# Fitting a nanobody to a Fic/DOC family protein

A surface that mixes aromatic rings with charged groups poses a chemical problem: a binder must cover the rings without leaving the charges cut off from water and unpaired. The target here, a Fic/DOC family protein from the Terrabacteria group, presents such a site, built mostly from helices. All structures and binding outcomes described below are computed predictions, not measurements.

Target sequence: MPENVTTDMARLIKKYHSLPLISFEDILDFHVQFERIHPFQDGNGRVGRLIMFKECLKHNHVPFIISDDMKYFYYRGLSKWGDQNDFLLDTCLSAQDRFKNYLEYFRIEY

Starting nanobody: QVQLQESGGGLVQAGGSLRLSCAASGNTFGIHEMGWYRQAPGKERELVASILYRGAKEYADSVKGRFTISRDNAKNTVYLQMNSLKPEDTAVYYCAARKLSSDYDGYYDDDDFDYWGQGTQVTVSS

In silico complex, binder last:
Amino acid sequence: MPENVTTDMARLIKKYHSLPLISFEDILDFHVQFERIHPFQDGNGRVGRLIMFKECLKHNHVPFIISDDMKYFYYRGLSKWGDQNDFLLDTCLSAQDRFKNYLEYFRIEY
Amino acid sequence: QVQLQESGGGLVQAGGSLRLSCAASGNTFGIHEMGWYRQAPGKERELVASILYRGAKEYADSVKGRFTISRDNAKNTVYLQMNSLKPEDTAVYYCAARKLSSDYDGYYDDDDFDYWGQGTQVTVSS
């Protein structure tokens, strides 16, 4: 319901900003909740992943990109979140390792 | 292109333990998920346990608390420690592996493993 989306998003943002320190897992939880609320008519996946990238940078985590070859594991991880969080965490940490390898290849400090 | 070789099967008395190993060889780059399935005579093959590259695990309800899956990524090897074995654990145990895939079509299926071993027999006597 559209009115539920606005309320749910406001609640999500308030909860997230109340955290004293934002962990990698907190960023993933925000991302999953964002996707489940589905606040935009289109582009929620891309917007959600862009926000996740930005939040990683903001909170001193190496960011990551979910490439096409990771999509199967990413979507399974999203679906299992809440019941078994380590599926999405495993996939996102693997994507982060790939990004770290690119940074090291190009000699970018992180 | 990937070959999976199981070992460690055999005959054991109820309450005993076995440790299965499965080594992957060939073109092993990109193997992300490995697991164990089993098939008893006249039954469908069922998942026993699976493990992702960084250690996320899944177990069948019938083996939780008794079996432990682990992996050594440097050796491309997955292990299944089976404790407190029961006669109903008797089956052929198959190793399975799946790579990262670019052919995602908007859903997933737990049975879509790319590579399978030949199987190793586990027999639990009463």
């Amino acid at each position: 319901m559209p009115e539920n989306v606005t309320t749910d998003m406001a609640r999500l943002i308030k909860k997230y900003h109340s955290l004293p320190l934002i962990s990698f897992e907190d960023i993933l939880d925000f991302h999953v909740q964002f996707e489940r609320i589905h606040p935009f008519q289109d582009g929620n996946g891309r917007v959600g992943r862009l926000i996740m990238f930005k939040e990683c940078l903001k909170h001193n985590h190496v960011p990551f990109i979910i490439s096409d070859d990771m999509k199967y594991f990413y979507y399974r991880g999203l679906s299992k979140w809440g019941d078994q969080n380590d599926f999405l965490l495993d996939t996102c940490l693997s994507a982060q390792d790939r990004f770290k390898n690119y940074l090291e290849y190009f000699r970018i400090e992180y | 292109q990937v070959q999976l070789q199981e070992s460690g099967g055999g005959l054991v008395q109820a309450g005993g333990s076995l440790r299965l190993s499965c080594a992957a060889s060939g073109n092993t780059f990109g193997i992300h998920e490995m697991g164990w399935y089993r098939q008893a005579p006249g039954k469908e093959r069922e998942l026993v346990a699976s493990i992702l590259y960084r250690g996320a695990k899944e177990y069948a309800d019938s083996v939780k608390g008794r079996f432990t899956i682990s992996r050594d990524n440097a050796k491309n090897t997955v292990y299944l420690q089976m404790n407190s074995l029961k006669p109903e654990d008797t089956a052929v145990y198959y190793c399975a592996a799946r790579k990262l895939s670019s052919d995602y079509d908007g859903y997933y299926d737990d049975d879509d493993f790319d590579y399978w071993g030949q199987g190793t027999q586990v027999t639990v006597s009463s």

Numbering runs sequentially along each chain and follows no antibody scheme. In the starting model, the binder's CDR2 loop lies against target F87 and D90, CDR3 covers target D69, Y72 and their neighbors, and CDR1 reaches target F73 and R76. Each candidate carries one or more swaps made in the running best, initially the starting nanobody.

## I31V, H32R, Y53L and R54Y

Modeling suggests that with I31V, H32R, Y53L and R54Y the binder roughly retains its affinity. Its new R32 keeps contact with target F73, adding a salt bridge to D90 and hydrogen bonds to T91 and S94. However, binder position 54 trades its salt bridge with target D97 for a hydrogen bond, and binder A56 loses hold of target D90. Positions 31 and 53 remain marginal. Gains and losses may cancel, and the swaps are not kept.

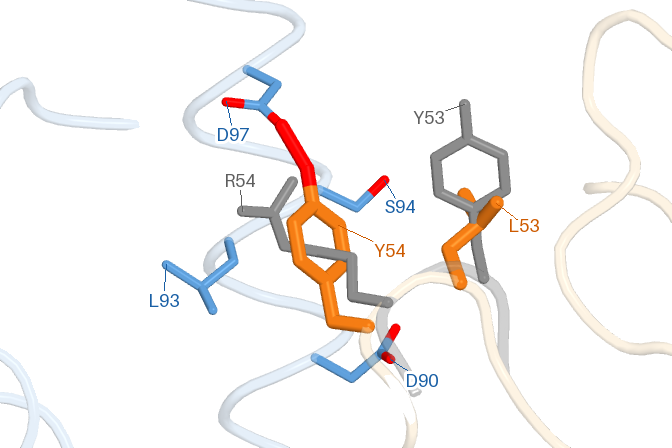
Binder swaps R54Y and Y53L beside target D90, L93, S94 and D97, with old side chains gray, new ones orange and target residues blue. Throughout, dashed lines are the polar contacts of just the one model drawn; only those that persist from model to model count as bonds in the text.

## Y104F

Y104F is predicted to be a neutral change. Either ring at this CDR3 position rests against target K71, Y72 and Y75, suggesting that the hydroxyl contributes little. The running best keeps tyrosine.

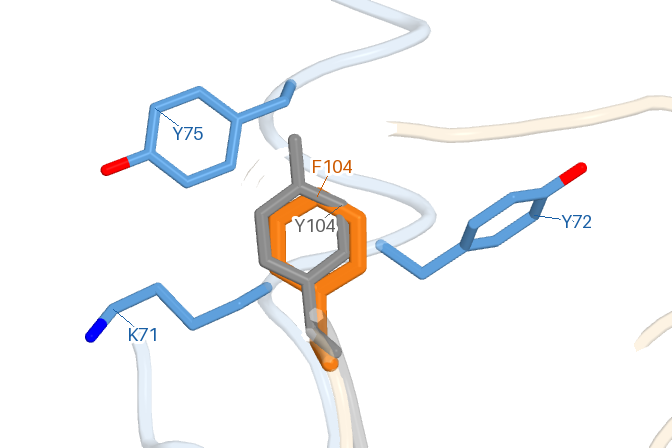
Binder swap Y104F with target K71, Y72 and Y75.

## R54G

R54G is computed to be strongly unfavorable for binding. In CDR2, the arginine lies along target D90, L93 and S94 and pairs its charge with D97. Glycine has no side chain to do either job and makes the loop more flexible. These are plausible causes, but the candidate cannot be placed reliably on the target. Arginine stays.

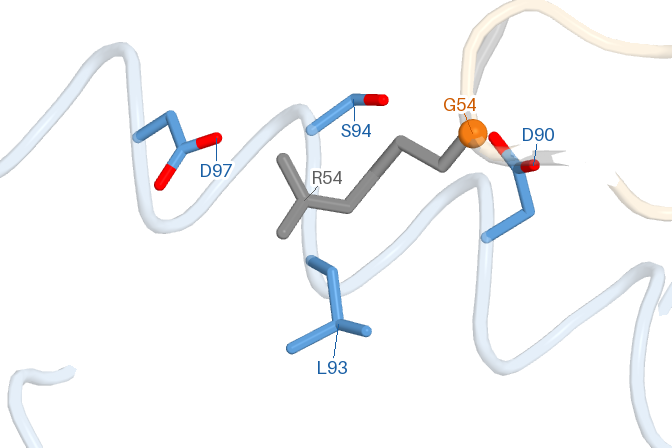
Binder swap R54G with target D90, L93, S94 and D97.

## L52P, R54L, S102L and D110L

With L52P, R54L, S102L and D110L, affinity is estimated to be far below that of the running best. No dependable complex emerges. The swaps remove the charges that binder R54 and D110 offer to target D97 and R76, while proline may distort CDR2 where leucine meets target F73 and F87. Binder S102 has little contact to lose. No single swap can be blamed, and all are dropped.

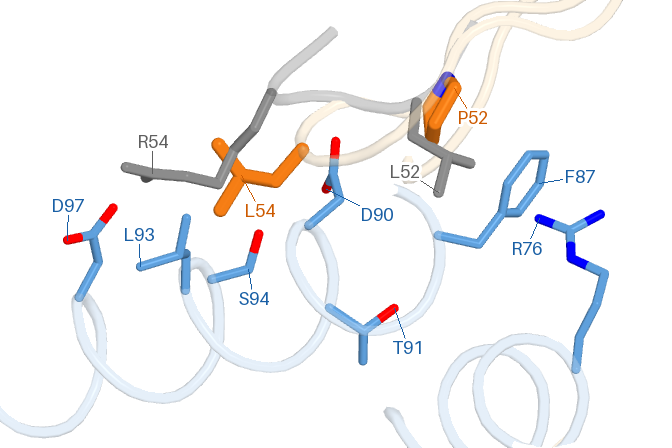
Binder swaps R54L and L52P, overlaid on the earlier pose, near target R76, F87, D90 and D97.

## L52E

L52E leads to a predicted loss of affinity. The CDR2 leucine sits against target F73, F87 and D90. Glutamate gains a salt bridge to target R76, but loses F73 and brings negative charge close to D90. Repulsion and poorer nonpolar contact probably outweigh the new ion pair, and leucine stays.

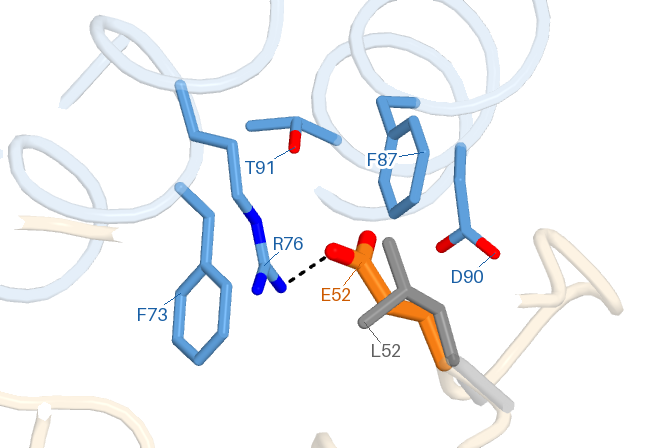
Binder swap L52E with target F73, R76, F87 and D90.

## Y53R, R54S, Y104R and Y108F

Modeling suggests that Y53R, R54S, Y104R and Y108F together cost the binder much of its affinity. Its placement is uncertain, so only the old contacts offer clues. Binder Y53 is peripheral, but the other swaps remove the charge facing target D97, the ring against target K71, Y72 and Y75, and the hydroxyl bonded to target S79. The running best is unchanged.

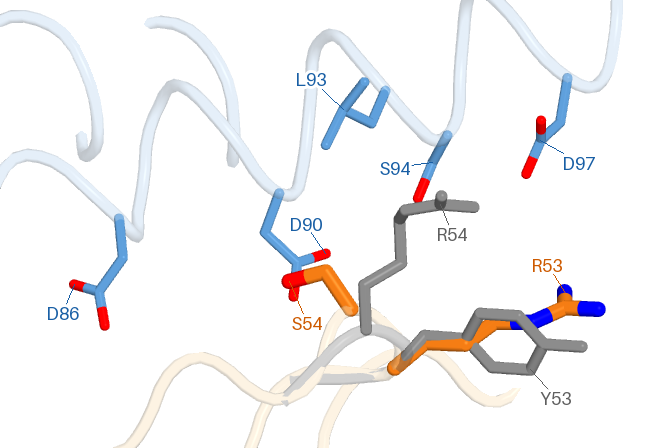
Binder swaps R54S and Y53R, overlaid on the earlier pose, near target D90, L93, S94 and D97.

## Y108G

Y108G is a predicted improvement and gives a new running best. The CDR3 tyrosine leans on target Y72 and R76 and hydrogen-bonds to S79, whereas glycine makes no lasting contact. Elsewhere, binder H32 gains a hydrogen bond to target D90, and binder R54 gains one to the backbone of target L93 while ceasing to lie against S94. Binder G55 and A56 lose their backbone bonds to target D90. This mixed exchange does not readily explain the gain.

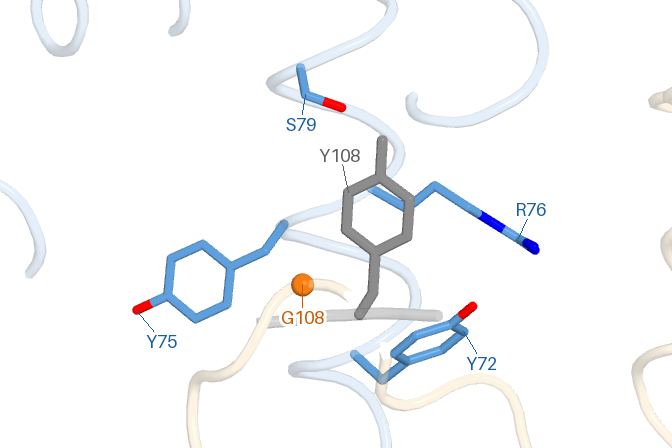
Binder swap Y108G with target Y72, Y75, R76 and S79.

## L52K, Y53H, L100I and Y104D

The combination of L52K, Y53H, L100I and Y104D is computed to be highly unfavorable. It yields no trustworthy binding geometry. Charges replace binder L52 and Y104, which both face target aromatic rings, and burying those charges could be costly. The swaps at peripheral position 53 and at position 100, beside target D69 and F73, may also contribute. None is kept.

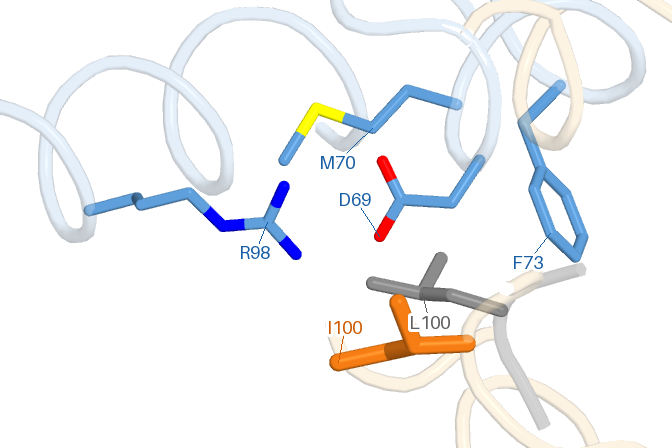
Binder swap L100I, overlaid on the earlier pose, near target D69, M70, F73 and R98.

## R54K

The affinity of the R54K candidate is estimated to be close to that of the running best. Lysine preserves the salt bridge to target D97 and still lies along D90 and L93, though without arginine's bond to the L93 backbone. Binder G55 and A56 regain their bonds to target D90, while binder H32 loses its own and binder E58 loses a salt bridge to target K80. Either long, positive side chain seems adequate, and the running best keeps arginine.

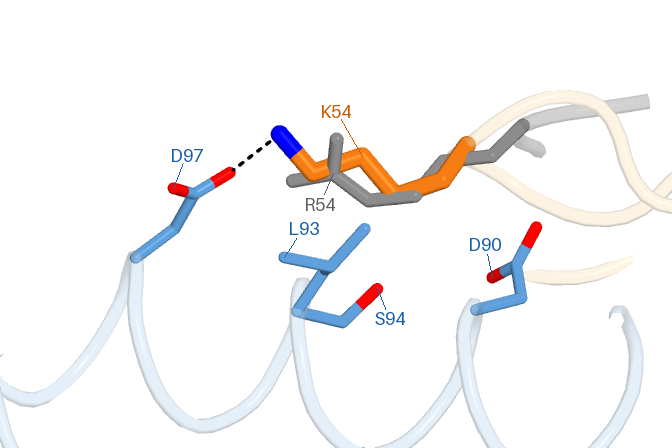
Binder swap R54K with target D90, L93, S94 and D97.

## D110T

D110T leaves predicted affinity about level. This CDR3 aspartate pairs with target R76 in the starting design, but in the running best it only rests against target Y72. Threonine gives up that contact, and binder R54 loses its bond to the backbone of target L93. Neither appears essential, and the swap is not adopted.

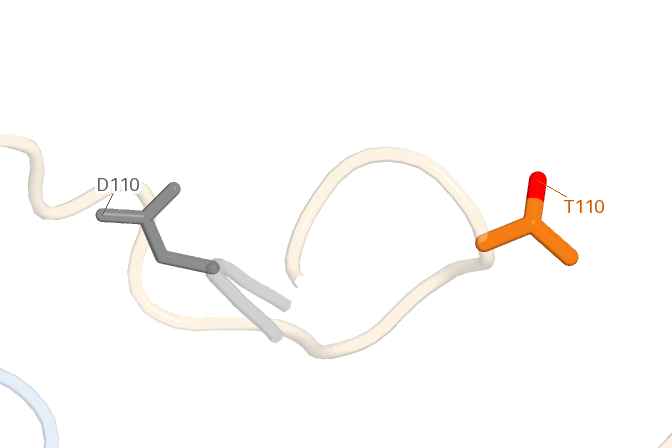
Binder swap D110T, with the old binder overlaid on the new pose and no target residue near enough to draw.

## L100F

Modeling suggests that with L100F the binder gains affinity. Leucine at this CDR3 position touches target D69 and F73, and phenylalanine keeps both while reaching M70 and S94. The larger ring probably fills the space more completely. That apparently outweighs binder Y104 losing contact with target Y75 and binder R98 approaching the like charge of target R76. This candidate becomes the running best.

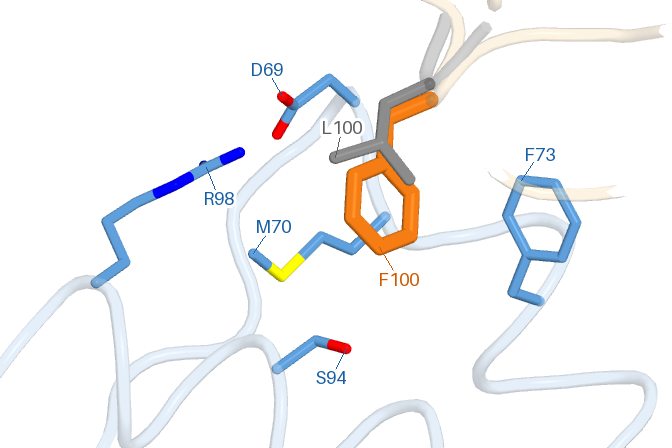
Binder swap L100F with target D69, M70, F73, S94 and R98.

## G30N, R54K, S102D and G108Y

Taken together, G30N, R54K, S102D and G108Y are a predicted improvement, and all are carried forward. The restored binder Y108 spreads across target Y72, Y75, R76 and S79. Binder K54 keeps the salt bridge to target D97 but lacks arginine's hydrogen bonds to L93 and S94. Binder N30 and D102 only graze the target. Meanwhile, binder H32 shifts its hydrogen bond from target D90 to T91, and binder G55 bonds to D90 again.

The tyrosine's broad contact is tempting as an explanation, but it arrives with other swaps, and removing it helped earlier. Its value may depend on the surrounding sequence.

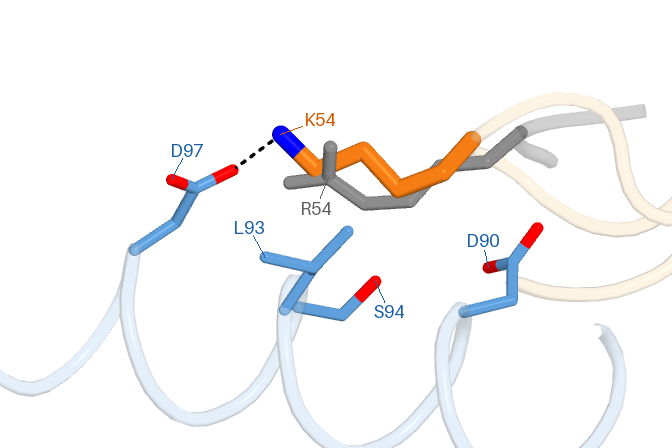
Binder swap R54K beside target D90, L93, S94 and D97.

## N30Q

N30Q has no clear computed effect on binding. Both amides at this CDR1 position merely brush target D69 and R98, so the extra methylene finds nothing new. Asparagine stays.

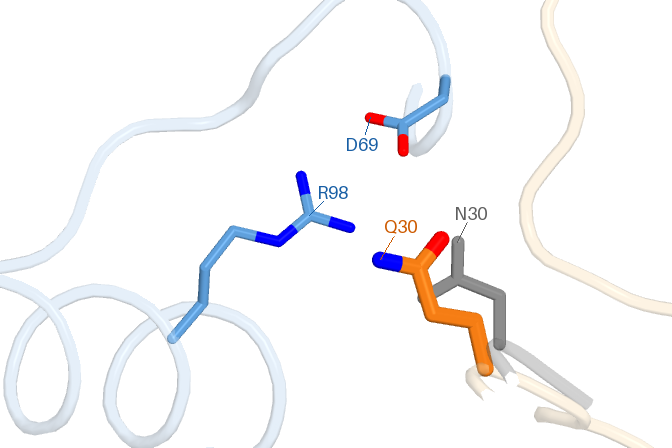
Binder swap N30Q with target D69 and R98.

## G55D, R98T, F100Y and Y108I

With G55D, R98T, F100Y and Y108I, affinity is estimated to be much lower than that of the running best. Contacts thin out across CDR3: binder position 98 loses target Y72, position 100 loses target S94, and position 108 retains only target Y72. Binder D55 keeps the backbone bond to target D90, but binder H32 loses D90 and T91. The accumulated losses probably matter, though their shares cannot be separated. The candidate is set aside.

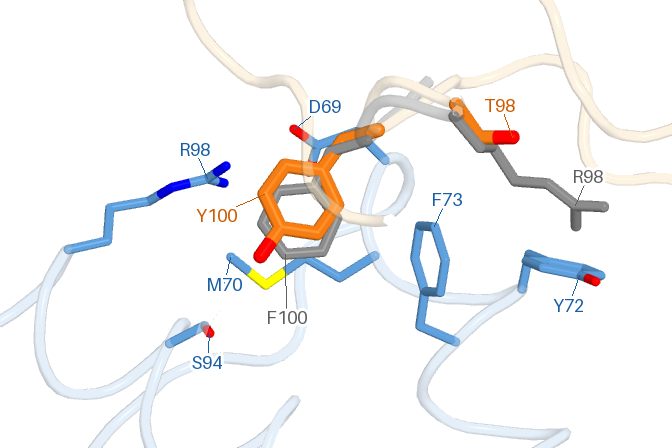
Binder swaps F100Y and R98T with target D69, M70, Y72, F73 and S94.

## S101G

S101G gives about the same predicted affinity. This CDR3 residue hydrogen-bonds to target D69 backbone to backbone, which glycine can also do. The side chain seems dispensable, although the running best keeps serine.

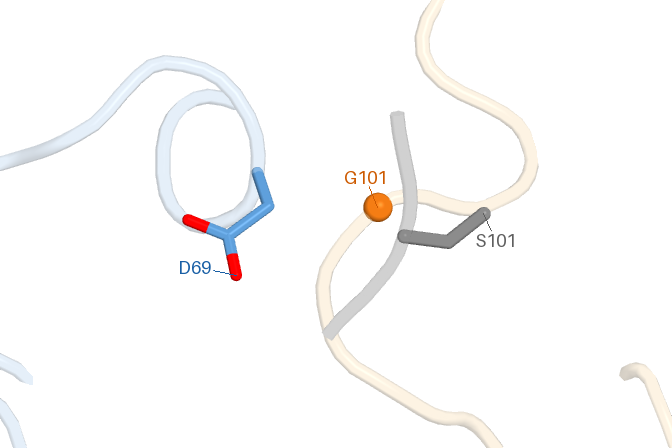
Binder swap S101G with target D69.

## H32D

Modeling suggests that with H32D the binder loses a great deal of affinity. The CDR1 histidine touches target F73 and D90 and hydrogen-bonds to T91. Aspartate keeps only the F73 contact and places its negative charge near D90, making repulsion a likely cause. Binder E33 also loses contact with target F73. Histidine stays.

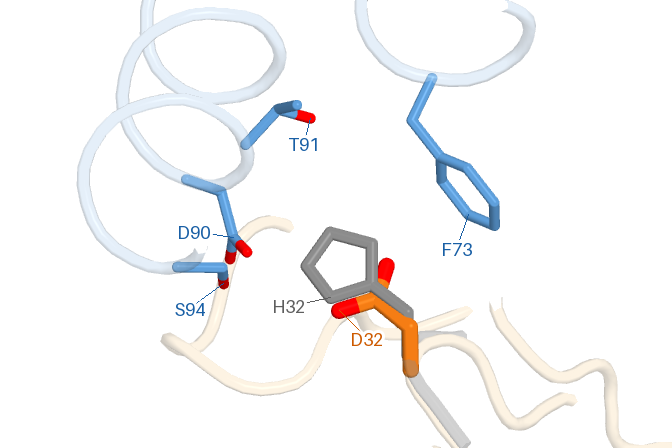
Binder swap H32D with target F73, D90, T91 and S94.

## H32N

H32N amounts to a neutral change in predicted affinity and is not adopted. Like aspartate, asparagine keeps target F73 but gives up histidine's contacts with D90 and T91. Elsewhere, binder D102 gains a bond to the backbone of target D69, and binder F100 loses target S94. Asparagine and aspartate are nearly the same size, so the comparison points to charge as the main problem with H32D.

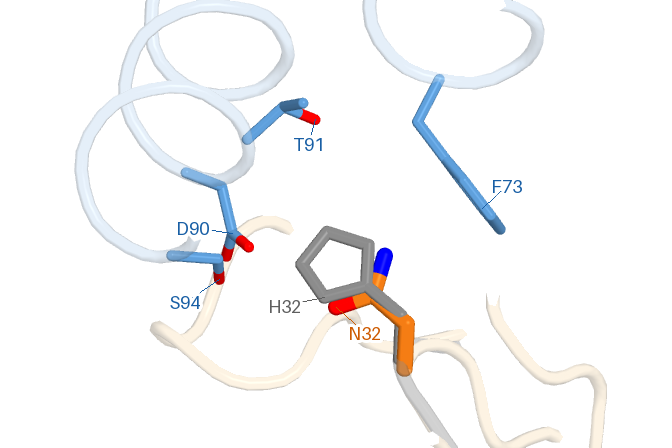
Binder swap H32N with target F73, D90, T91 and S94.

## The resulting design

The overall best is the candidate formed by G30N, R54K, S102D and G108Y. Because position 108 returns to tyrosine, its net differences from the start are G30N, R54K, L100F and S102D. It is predicted to bind far better than the starting nanobody, with moderate confidence in the modeled interface.

Final nanobody: QVQLQESGGGLVQAGGSLRLSCAASGNTFNIHEMGWYRQAPGKERELVASILYKGAKEYADSVKGRFTISRDNAKNTVYLQMNSLKPEDTAVYYCAARKFSDDYDGYYDDDDFDYWGQGTQVTVSS

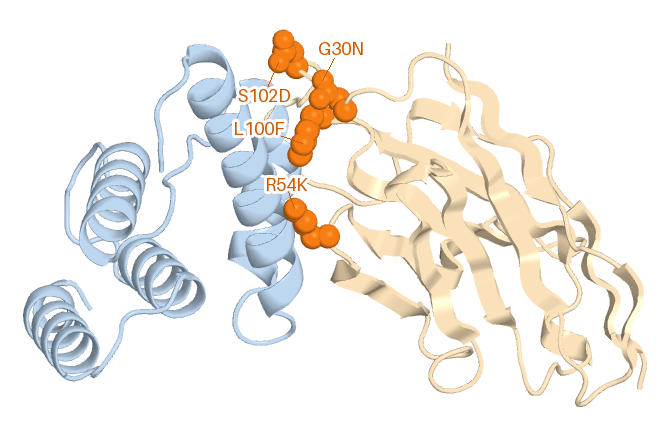
The final complex, with the target pale blue, the binder pale orange and side chains that differ from the start as orange spheres.

## What this target wants from a binder

The predictions favor nonpolar side chains against the target's aromatic rings: leucine at binder position 52 against target F73 and F87, and phenylalanine at 100 against target M70 and F73. Either tyrosine or phenylalanine serves at 104. Binder R98 and Y108 cover target Y72 in the best design, although the value of R98 is never isolated and the evidence for Y108 is mixed.

Along the target's acidic stretch, they favor arginine or lysine at binder position 54 to pair with target D97, and histidine or asparagine at 32, near target D90. Backbone hydrogen bonds from CDR2 to target D90 and from binder position 101 to target D69 add to the interface, as does the salt bridge from binder E33 to target R76.

The clearest things to avoid are negative charge at binder position 32 or 52, both close to target D90, and glycine at 54. The modeled binder fares best when it covers the target's rings and meets this acidic stretch with neutral or positive partners.